# Fitting a nanobody to Thermocladium SRP19

The target is the signal recognition particle 19 kDa protein (SRP19) from Thermocladium, part of the machinery that directs newly made proteins to the membrane. The site spans two helices, the end of a strand and the neighbouring loops.

The target sequence, which may be one domain of the protein: MRGLMRRNRLIVWRVNLAAIPRRRGRAVPKNLAIKDPSLEEIANAMRRLGLEPETHPEKRYPSLWFDESVNGYVSAVKSEDVKRRRILIEIARIIKTSREAEARS

The starting binder, a 123-residue nanobody: QVQLVESGGGLAQAGGSLRLSCAASGRTDIPYLVAWFRQPPGKEREFVAAGRVFSGRTYYADSVKGRFTISRDNAKNTVYLQMNSLKPEDTAVYYCAAQEVVGGLGAESFDYWGQGTQVTVSS

The two are predicted to dock like this:
């Protein structure tokens, strides 16, 4: 089963959801991007989606053009039937909705 | 809104097999948790099996573990319940149910329900 475990593991970096240019690691549409997303927000969104997140706060995003600050990722096992992009979009939506609800309260 | 339609119920003999289908329509995306419940004659509705869409993790009631298998086909937007080694006690109306946001496995946690399909197992 070569590569099967890699296809089944989702890795979401903070930069993947961040309000930054795509060349710097954003992986969601700009209108869904989150200003300074936290690992805990990502993990909470994953739990609401029925995933079991594992947080890795000290890992660095691999890029020479990125030499600072937005470190860390959250990982979870995902079904091979579901695309990573679909899950990233849902995570971003949950975080935006949660932040909007907090701002109104 | 998600509409759920069960099919595949019917008559089986003890030891036999049936495969139930739950087709989802309305929304193009599958709800995050899909489950099967059943209501035996004269009894309360009880949990049978569930599958988390994004993780692929499955859950089974003790009474069906090893005999029933939940699975899915994303292309058909359909969830299946394969029922093997059927027993007369499995006679019930089987319901498909779904949650958009994953919560508990109790019936009260499910937002959408199908109409049910009858399964009858004779001795």
């Amino acid at each position: 089963m070569r590569g099967l475990m890699r296809r089944n593991r989702l890795i979401v970096w903070r930069v993947n959801l961040a309000a930054i240019p795509r060349r710097r690691g954003r992986a969601v549409p700009k209108n869904l991007a989150i200003k300074d997303p936290s690992l805990e927000e990502i993990a909470n969104a994953m739990r609401r989606l029925g995933l079991e997140p594992e947080t890795h706060p000290e890992k660095r995003y691999p890029s020479l053009w990125f030499d600072e600050s937005v470190n860390g990722y959250v990982s979870a096992v995902k079904s091979e039937d579901v695309k990573r992009r679909r899950i990233l979009i849902e995570i971003a939506r949950i975080i935006k909705t949660s932040r909007e609800a907090e701002a109104r309260s | 809104q998600v509409q759920l339609v069960e099919s595949g119920g019917g008559l089986a003999q003890a030891g036999g097999s049936l495969r139930l289908s739950c087709a989802a329509s309305g929304r193009t995306d599958i709800p995050y948790l899909v489950a099967w419940f059943r209501q035996p004659p004269g009894k309360e509705r009880e949990f049978v099996a569930a599958g988390r869409v994004f993780s692929g993790r499955t859950y089974y009631a003790d009474s069906v573990k090893g005999r029933f298998t939940i699975s899915r086909d994303n292309a058909k937007n359909t969830v299946y319940l394969q029922m093997n080694s059927l027993k007369p006690e499995d006679t019930a109306v089987y319901y498909c149910a779904a949650q958009e946001v994953v919560g508990g496995l109790g019936a009260e946690s499910f937002d959408y329900w199908g109409q049910g399909t009858q399964v009858t197992v004779s001795s």

All structures and binding effects described here come from computation, and none has been measured at the bench. Residues are numbered sequentially along each chain, without an antibody numbering scheme.

On the target, L49, L51, V82 and I87 form a hydrophobic patch, bordered by charged residues such as R48, E52, D81, R86 and E90. The nanobody starts with F54 of CDR2 on this patch and R57 paired with target E52. Its CDR1 reaches R86 and E90, while CDR3 lies along R48 and G50.

Each mutant is made from, and compared with, the best design so far, called the template.

## 1. What does D29W+S55M+V102L do?

Predicted binding is reduced, and the mutant cannot be placed on the target with confidence. In the template, binder D29 forms a salt bridge with R86, S55 hydrogen-bonds to the backbone of G50, and V102 makes a backbone hydrogen bond with R48. The changes add bulk to all three CDRs and remove two polar side chains. Crowding is plausible, but no single change can be blamed.

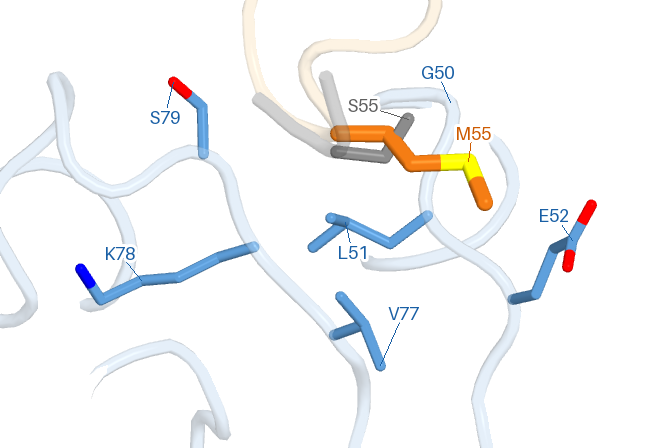
S55M near target G50, L51, E52 and V77 to S79, with the old side chain gray, the new one orange and target residues blue. Only one of the repeated predictions is pictured each time, with dashes for its possible hydrogen bonds; only those that persist from model to model count as bonds in the text.

## 2. How does D29S compare?

Predicted binding is essentially unchanged, so the template stays. The CDR1 aspartate pairs with target R86 but also sits near the like charge of E90. Serine makes no lasting contact, and binder F54 loses touch with R86. Giving up an attraction and a repulsion together may roughly cancel out.

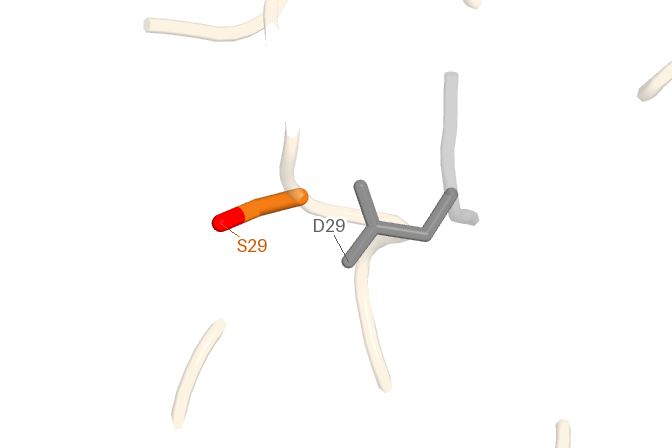
D29S, with the old binder laid onto the new pose and no target residue near enough to draw.

## 3. What happens with R52L?

This change is predicted to strengthen binding, and the mutant becomes the template. The CDR2 arginine lies against target G50 and hydrogen-bonds to its backbone. Leucine keeps the contact without the hydrogen bond, while the binder's framework residue R72 gains a hydrogen bond to S79. Glycine leaves the target's backbone exposed, and a compact nonpolar side chain may cover it at less cost than a flexible, charged one that must shed water.

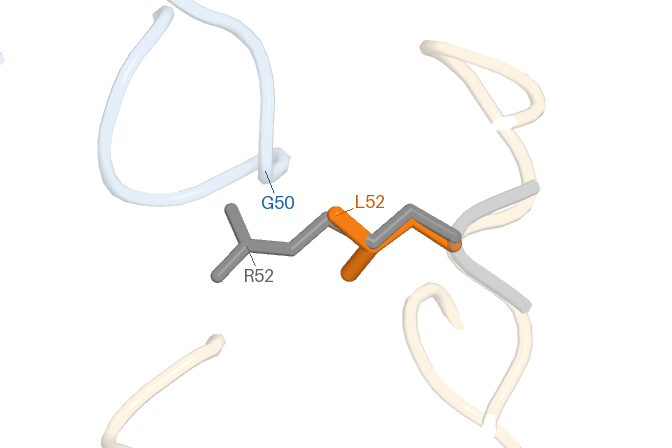
R52L beside target G50.

## 4. Where does P31L+Y32A+G56D lead?

Predicted affinity increases, and all three changes are carried forward. In CDR1, position 31 has no consistent target contact as either proline or leucine. Y32 rests on target L49 and E90 and hydrogen-bonds to E90, whereas alanine keeps only L49. Binder D29 also lets go of R86, and F54 of E90.

In CDR2, G56 merely brushes target S79, while aspartate sits against it and forms a hydrogen bond, despite the nearby negative charge of D81. That bond could contribute, as could a reshaped CDR1, but this mutant cannot separate them.

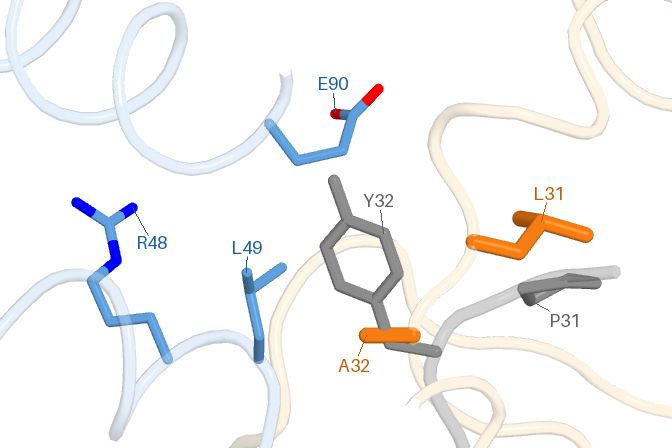
Y32A and P31L with target R48, L49 and E90.

## 5. Does S55N make a difference?

Predicted affinity stays about level, and serine is retained. In the current template, S55 of CDR2 only skims target G50, L51 and V77 to S79. Asparagine reaches further, hydrogen-bonding to the G50 backbone and leaning on L51 and K78. These contacts bring no clear gain, perhaps because the amide gives up equally good bonds with water.

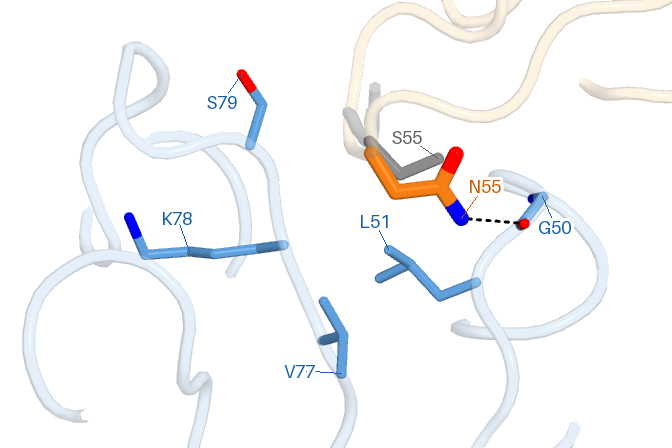
S55N among target G50, L51, V77, K78 and S79.

## 6. What comes of L52S+F54S+R57S?

Predicted binding is sharply reduced, and no reliable bound arrangement emerges. The changes remove the leucine covering target G50, the ring on the hydrophobic patch and the arginine paired with E52. Serine is too short and polar to replace any of them in kind. CDR2 appears central to the interface, though each residue's share is unresolved here.

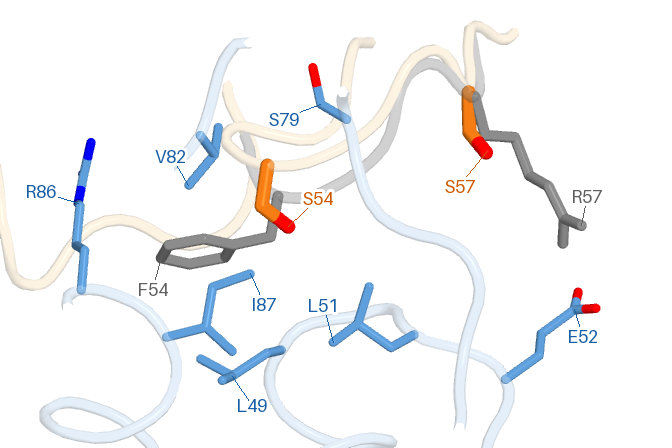
F54S and R57S laid onto the earlier design's pose, with target L49, L51, E52, S79, V82, R86 and I87.

## 7. What is the effect of D56Y?

The mutant is a poorer predicted binder. Tyrosine lies against target V77 and gives up the aspartate's hydrogen bond to S79. Binder R72 loses its own bond to S79 and a salt bridge with D81, although R57 gains contact with E52. The ring seems to disrupt a polar cluster, and removing the like charge near D81 does not make up for it.

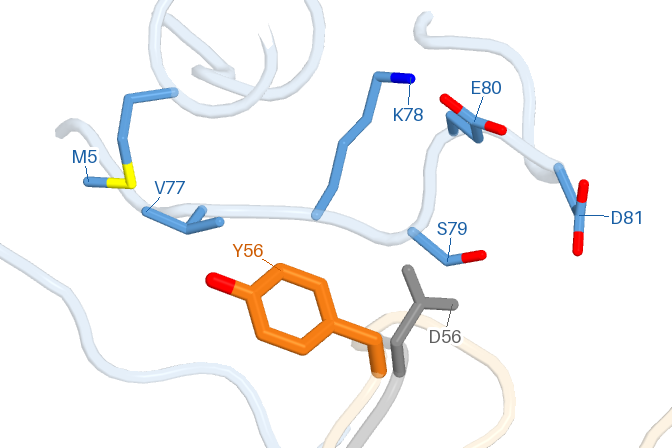
D56Y with target M5 and V77 to D81.

## 8. How does F54Y fare?

Predicted binding is about the same, and the template keeps phenylalanine. Tyrosine preserves the contacts with target L49, V82 and I87 and the backbone hydrogen bond with S79, while trading R86 for L51. The patch appears to accept either ring. The salt bridge from binder R72 to D81 also disappears, suggesting that it is dispensable.

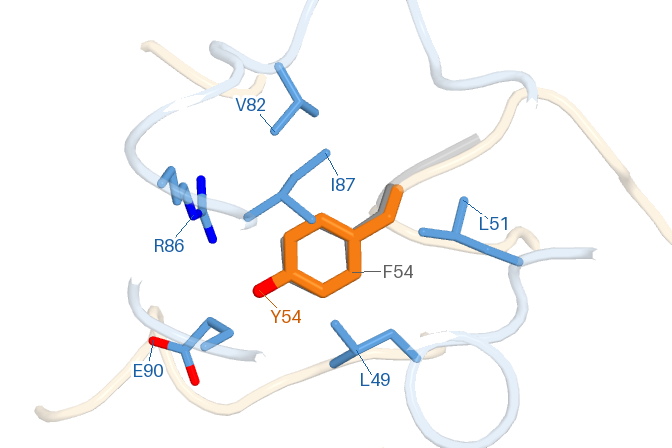
F54Y with target L49, L51, V82, R86, I87 and E90.

## 9. What does R57H do?

It is predicted to impair binding. The CDR2 arginine forms a salt bridge with target E52, whereas histidine, shorter and mostly neutral, finds no stable partner. Elsewhere, binder V102 loses contact with G50, and R72 its salt bridge with D81. The missing charge pair with E52 is the most direct explanation.

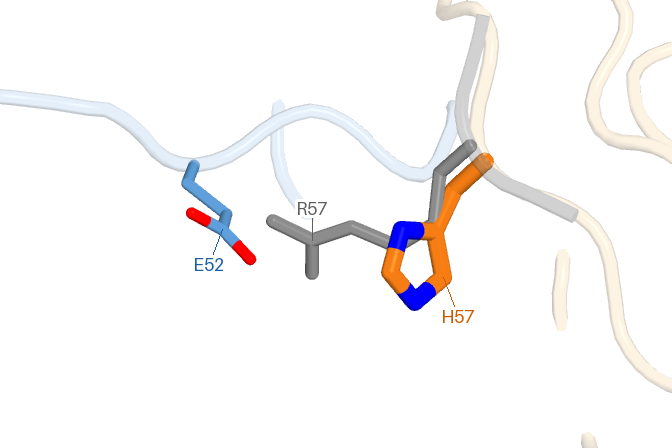
R57H and target E52.

## 10. And what about D56E?

Predicted affinity decreases. Like aspartate, glutamate touches target S79, hydrogen-bonds to it and sits near D81, and it even adds a hydrogen bond to the E80 backbone. The contacts do not explain the decline. One possibility is that the longer side chain costs more to hold in place.

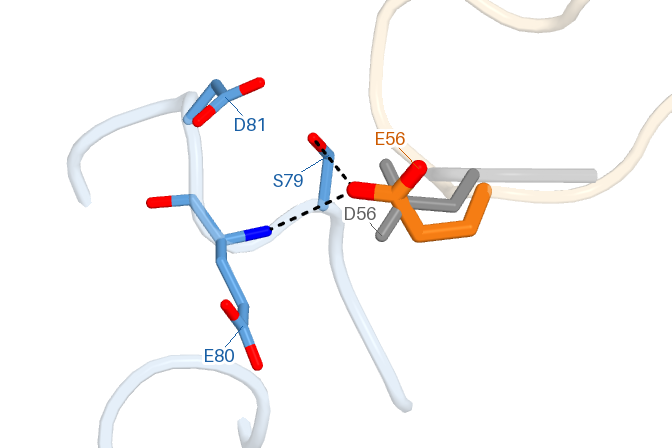
D56E beside target S79, E80 and D81.

## 11. How does R57Y compare?

This change is predicted to weaken binding. Tyrosine is long enough to rest against target E52, but it cannot form the arginine's salt bridge. Together with the histidine result, this suggests that the position needs a positive charge within reach of the glutamate.

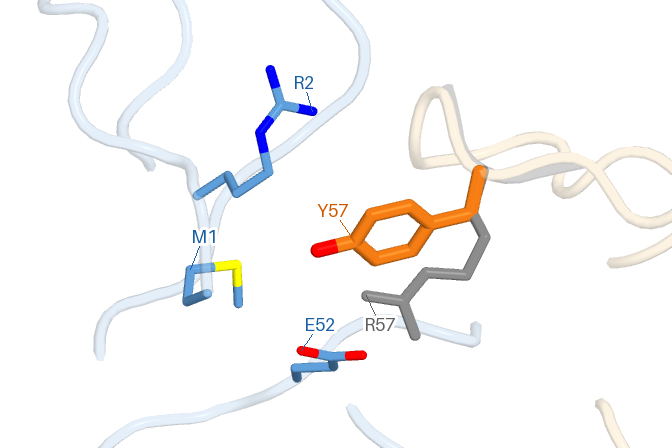
R57Y with target M1, R2 and E52.

## 12. What happens with S55G?

Predicted binding is reduced. Serine's contacts are light, and glycine only grazes target L51 and S79. Next door, binder D56 loses its hydrogen bond to S79 and is no longer close to D81. New contacts, a backbone hydrogen bond from D29 to R86 and F54 against E90, do not compensate. Glycine may loosen the CDR2 turn that positions D56.

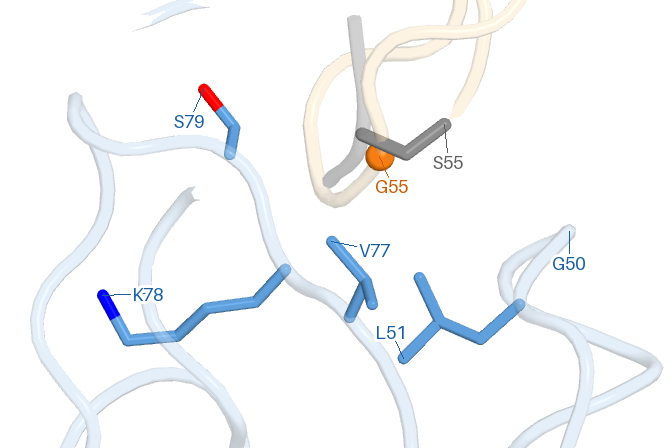
S55G with target G50, L51, V77, K78 and S79.

## 13. Where does T28S+F54I+D56E lead?

Predicted affinity falls steeply, and the position of the binder becomes uncertain. T28 in CDR1 has only a glancing contact with target R86, while F54 covers the hydrophobic patch and D56 bonds to S79. D56E is already unfavorable alone, but less severely, so the other changes probably add to the loss.

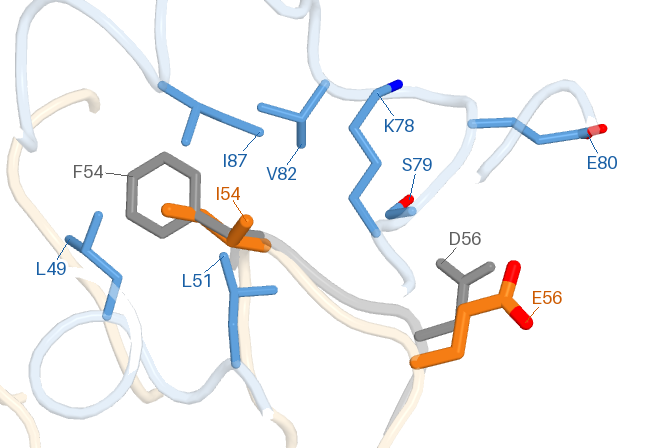
F54I and D56E with target L49, L51, K78, S79, E80, V82 and I87.

## 14. What does F54I do on its own?

It is predicted to weaken binding greatly, again without a dependable placement on the target. This change is therefore enough to account for a loss like the previous mutant's. Isoleucine is hydrophobic, but it is smaller and branches near the backbone. It probably cannot span target L49, V82, R86 and I87 as phenylalanine does. Since tyrosine is tolerated, a broad, flat ring seems to be what matters.

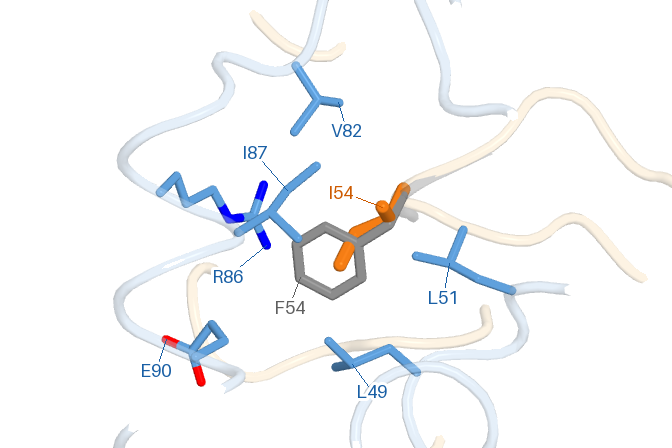
F54I with target L49, L51, V82, R86, I87 and E90.

## 15. What is the effect of V101Q?

Predicted binding is improved, and the change joins the template. Valine in CDR3 simply rests against target R48. Glutamine keeps that contact, adds a hydrogen bond to R48 and reaches I94. It likely suits this mixed surface because its methylene groups offer nonpolar contact while its amide provides a polar partner.

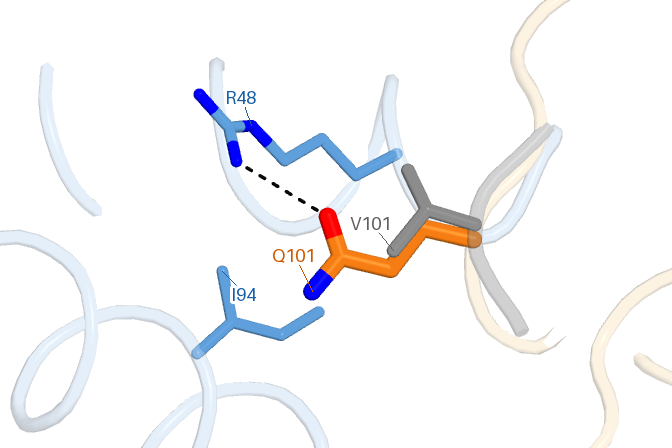
V101Q with target R48 and I94.

## 16. How does S55P fare?

The mutant is a far poorer predicted binder, with no trustworthy model of the complex. Serine hardly engages the target, so lost side-chain contacts are an unlikely cause. Proline restricts the backbone and removes its amide hydrogen, which could distort the turn between binder F54 and D56. With glycine also unfavorable and asparagine tolerated, position 55 looks important for loop shape.

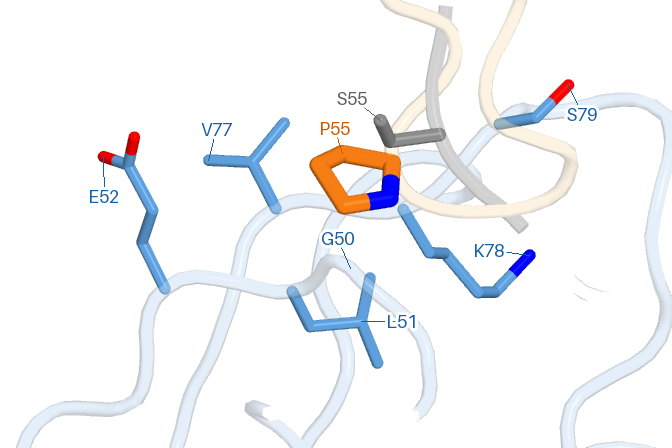
S55P laid onto the earlier design's pose, with target G50, L51, E52 and V77 to S79.

## 17. What comes of S55T+R57H+V102I?

Predicted binding is greatly reduced. Threonine sits more firmly on target L51 than serine does, and isoleucine adds L49 to valine's contacts with R48 and G50, keeping the backbone hydrogen bond. Histidine, however, loses the salt bridge and only brushes E52. R57H is unfavorable alone in the previous template and probably contributes, but the effects of the other two changes are unknown.

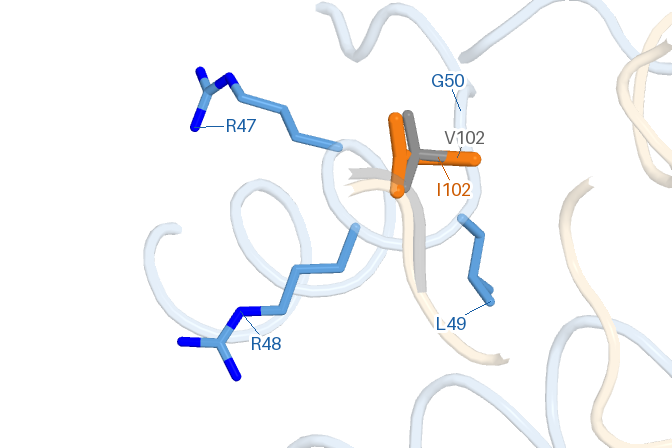
V102I with target R47, R48, L49 and G50.

## 18. What happens with L52R?

Predicted affinity decreases, so leucine stays. Restoring the original arginine brings back the hydrogen bond to the backbone of target G50, while binder V102 loses its side-on contact with R48. Leucine is thus favored in two different backgrounds, suggesting that the hydrogen bond does not repay the cost of fitting arginine here.

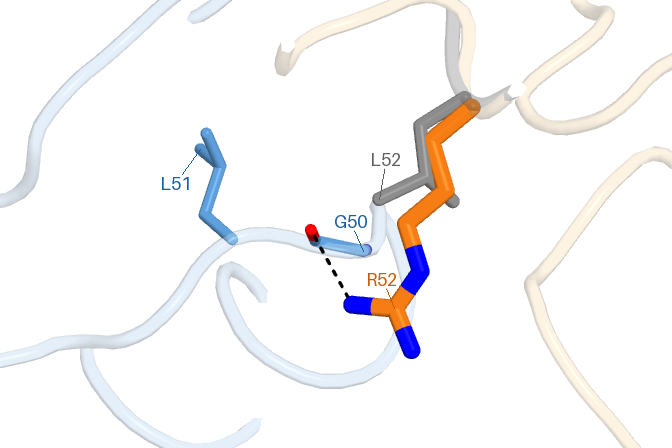
L52R beside target G50 and L51.

## The resulting design

The best design is mutant 15, which carries P31L+Y32A+R52L+G56D+V101Q. It is a far better predicted binder than the starting nanobody, although confidence in its modelled interface is only moderate.

Its sequence: QVQLVESGGGLAQAGGSLRLSCAASGRTDILALVAWFRQPPGKEREFVAAGLVFSDRTYYADSVKGRFTISRDNAKNTVYLQMNSLKPEDTAVYYCAAQEQVGGLGAESFDYWGQGTQVTVSS

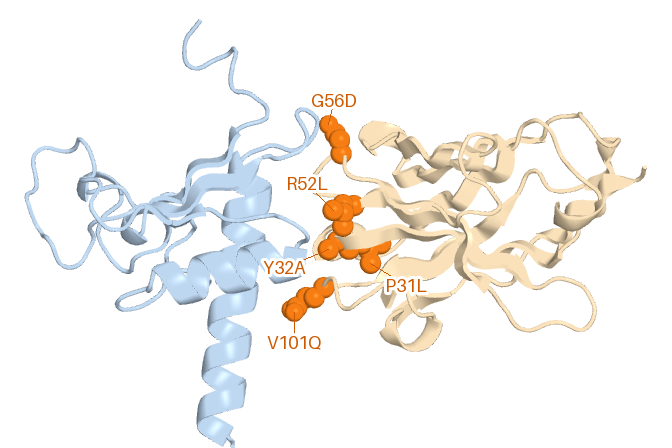
The whole final complex, with the target pale blue, the binder pale orange and side chains that differ from the start as orange spheres.

## What this target wants

The predictions favor an interface built around CDR2. Binder position 54 needs an aromatic ring, phenylalanine or tyrosine, on the target patch of L49, L51, V82 and I87, with its backbone bonded to S79. Position 57 does best with arginine facing E52, and position 52 with leucine over G50. At 56, aspartate bonded to S79 is preferred over glutamate or tyrosine, and position 55 accepts a small polar residue, serine or asparagine.

In CDR3, the predictions favor glutamine at 101 against target R48 and I94, beside the backbone bond from V102 to R48. CDR1 appears more forgiving, since the original polar contacts of D29 and Y32 can be given up.

The models argue against losing the ring at 54 or the charge at 57, putting glycine or proline at 55, and returning arginine to 52. An extra hydrogen bond is not enough to justify a change: at positions 52, 55 and 56, side chains that add one bring no predicted gain.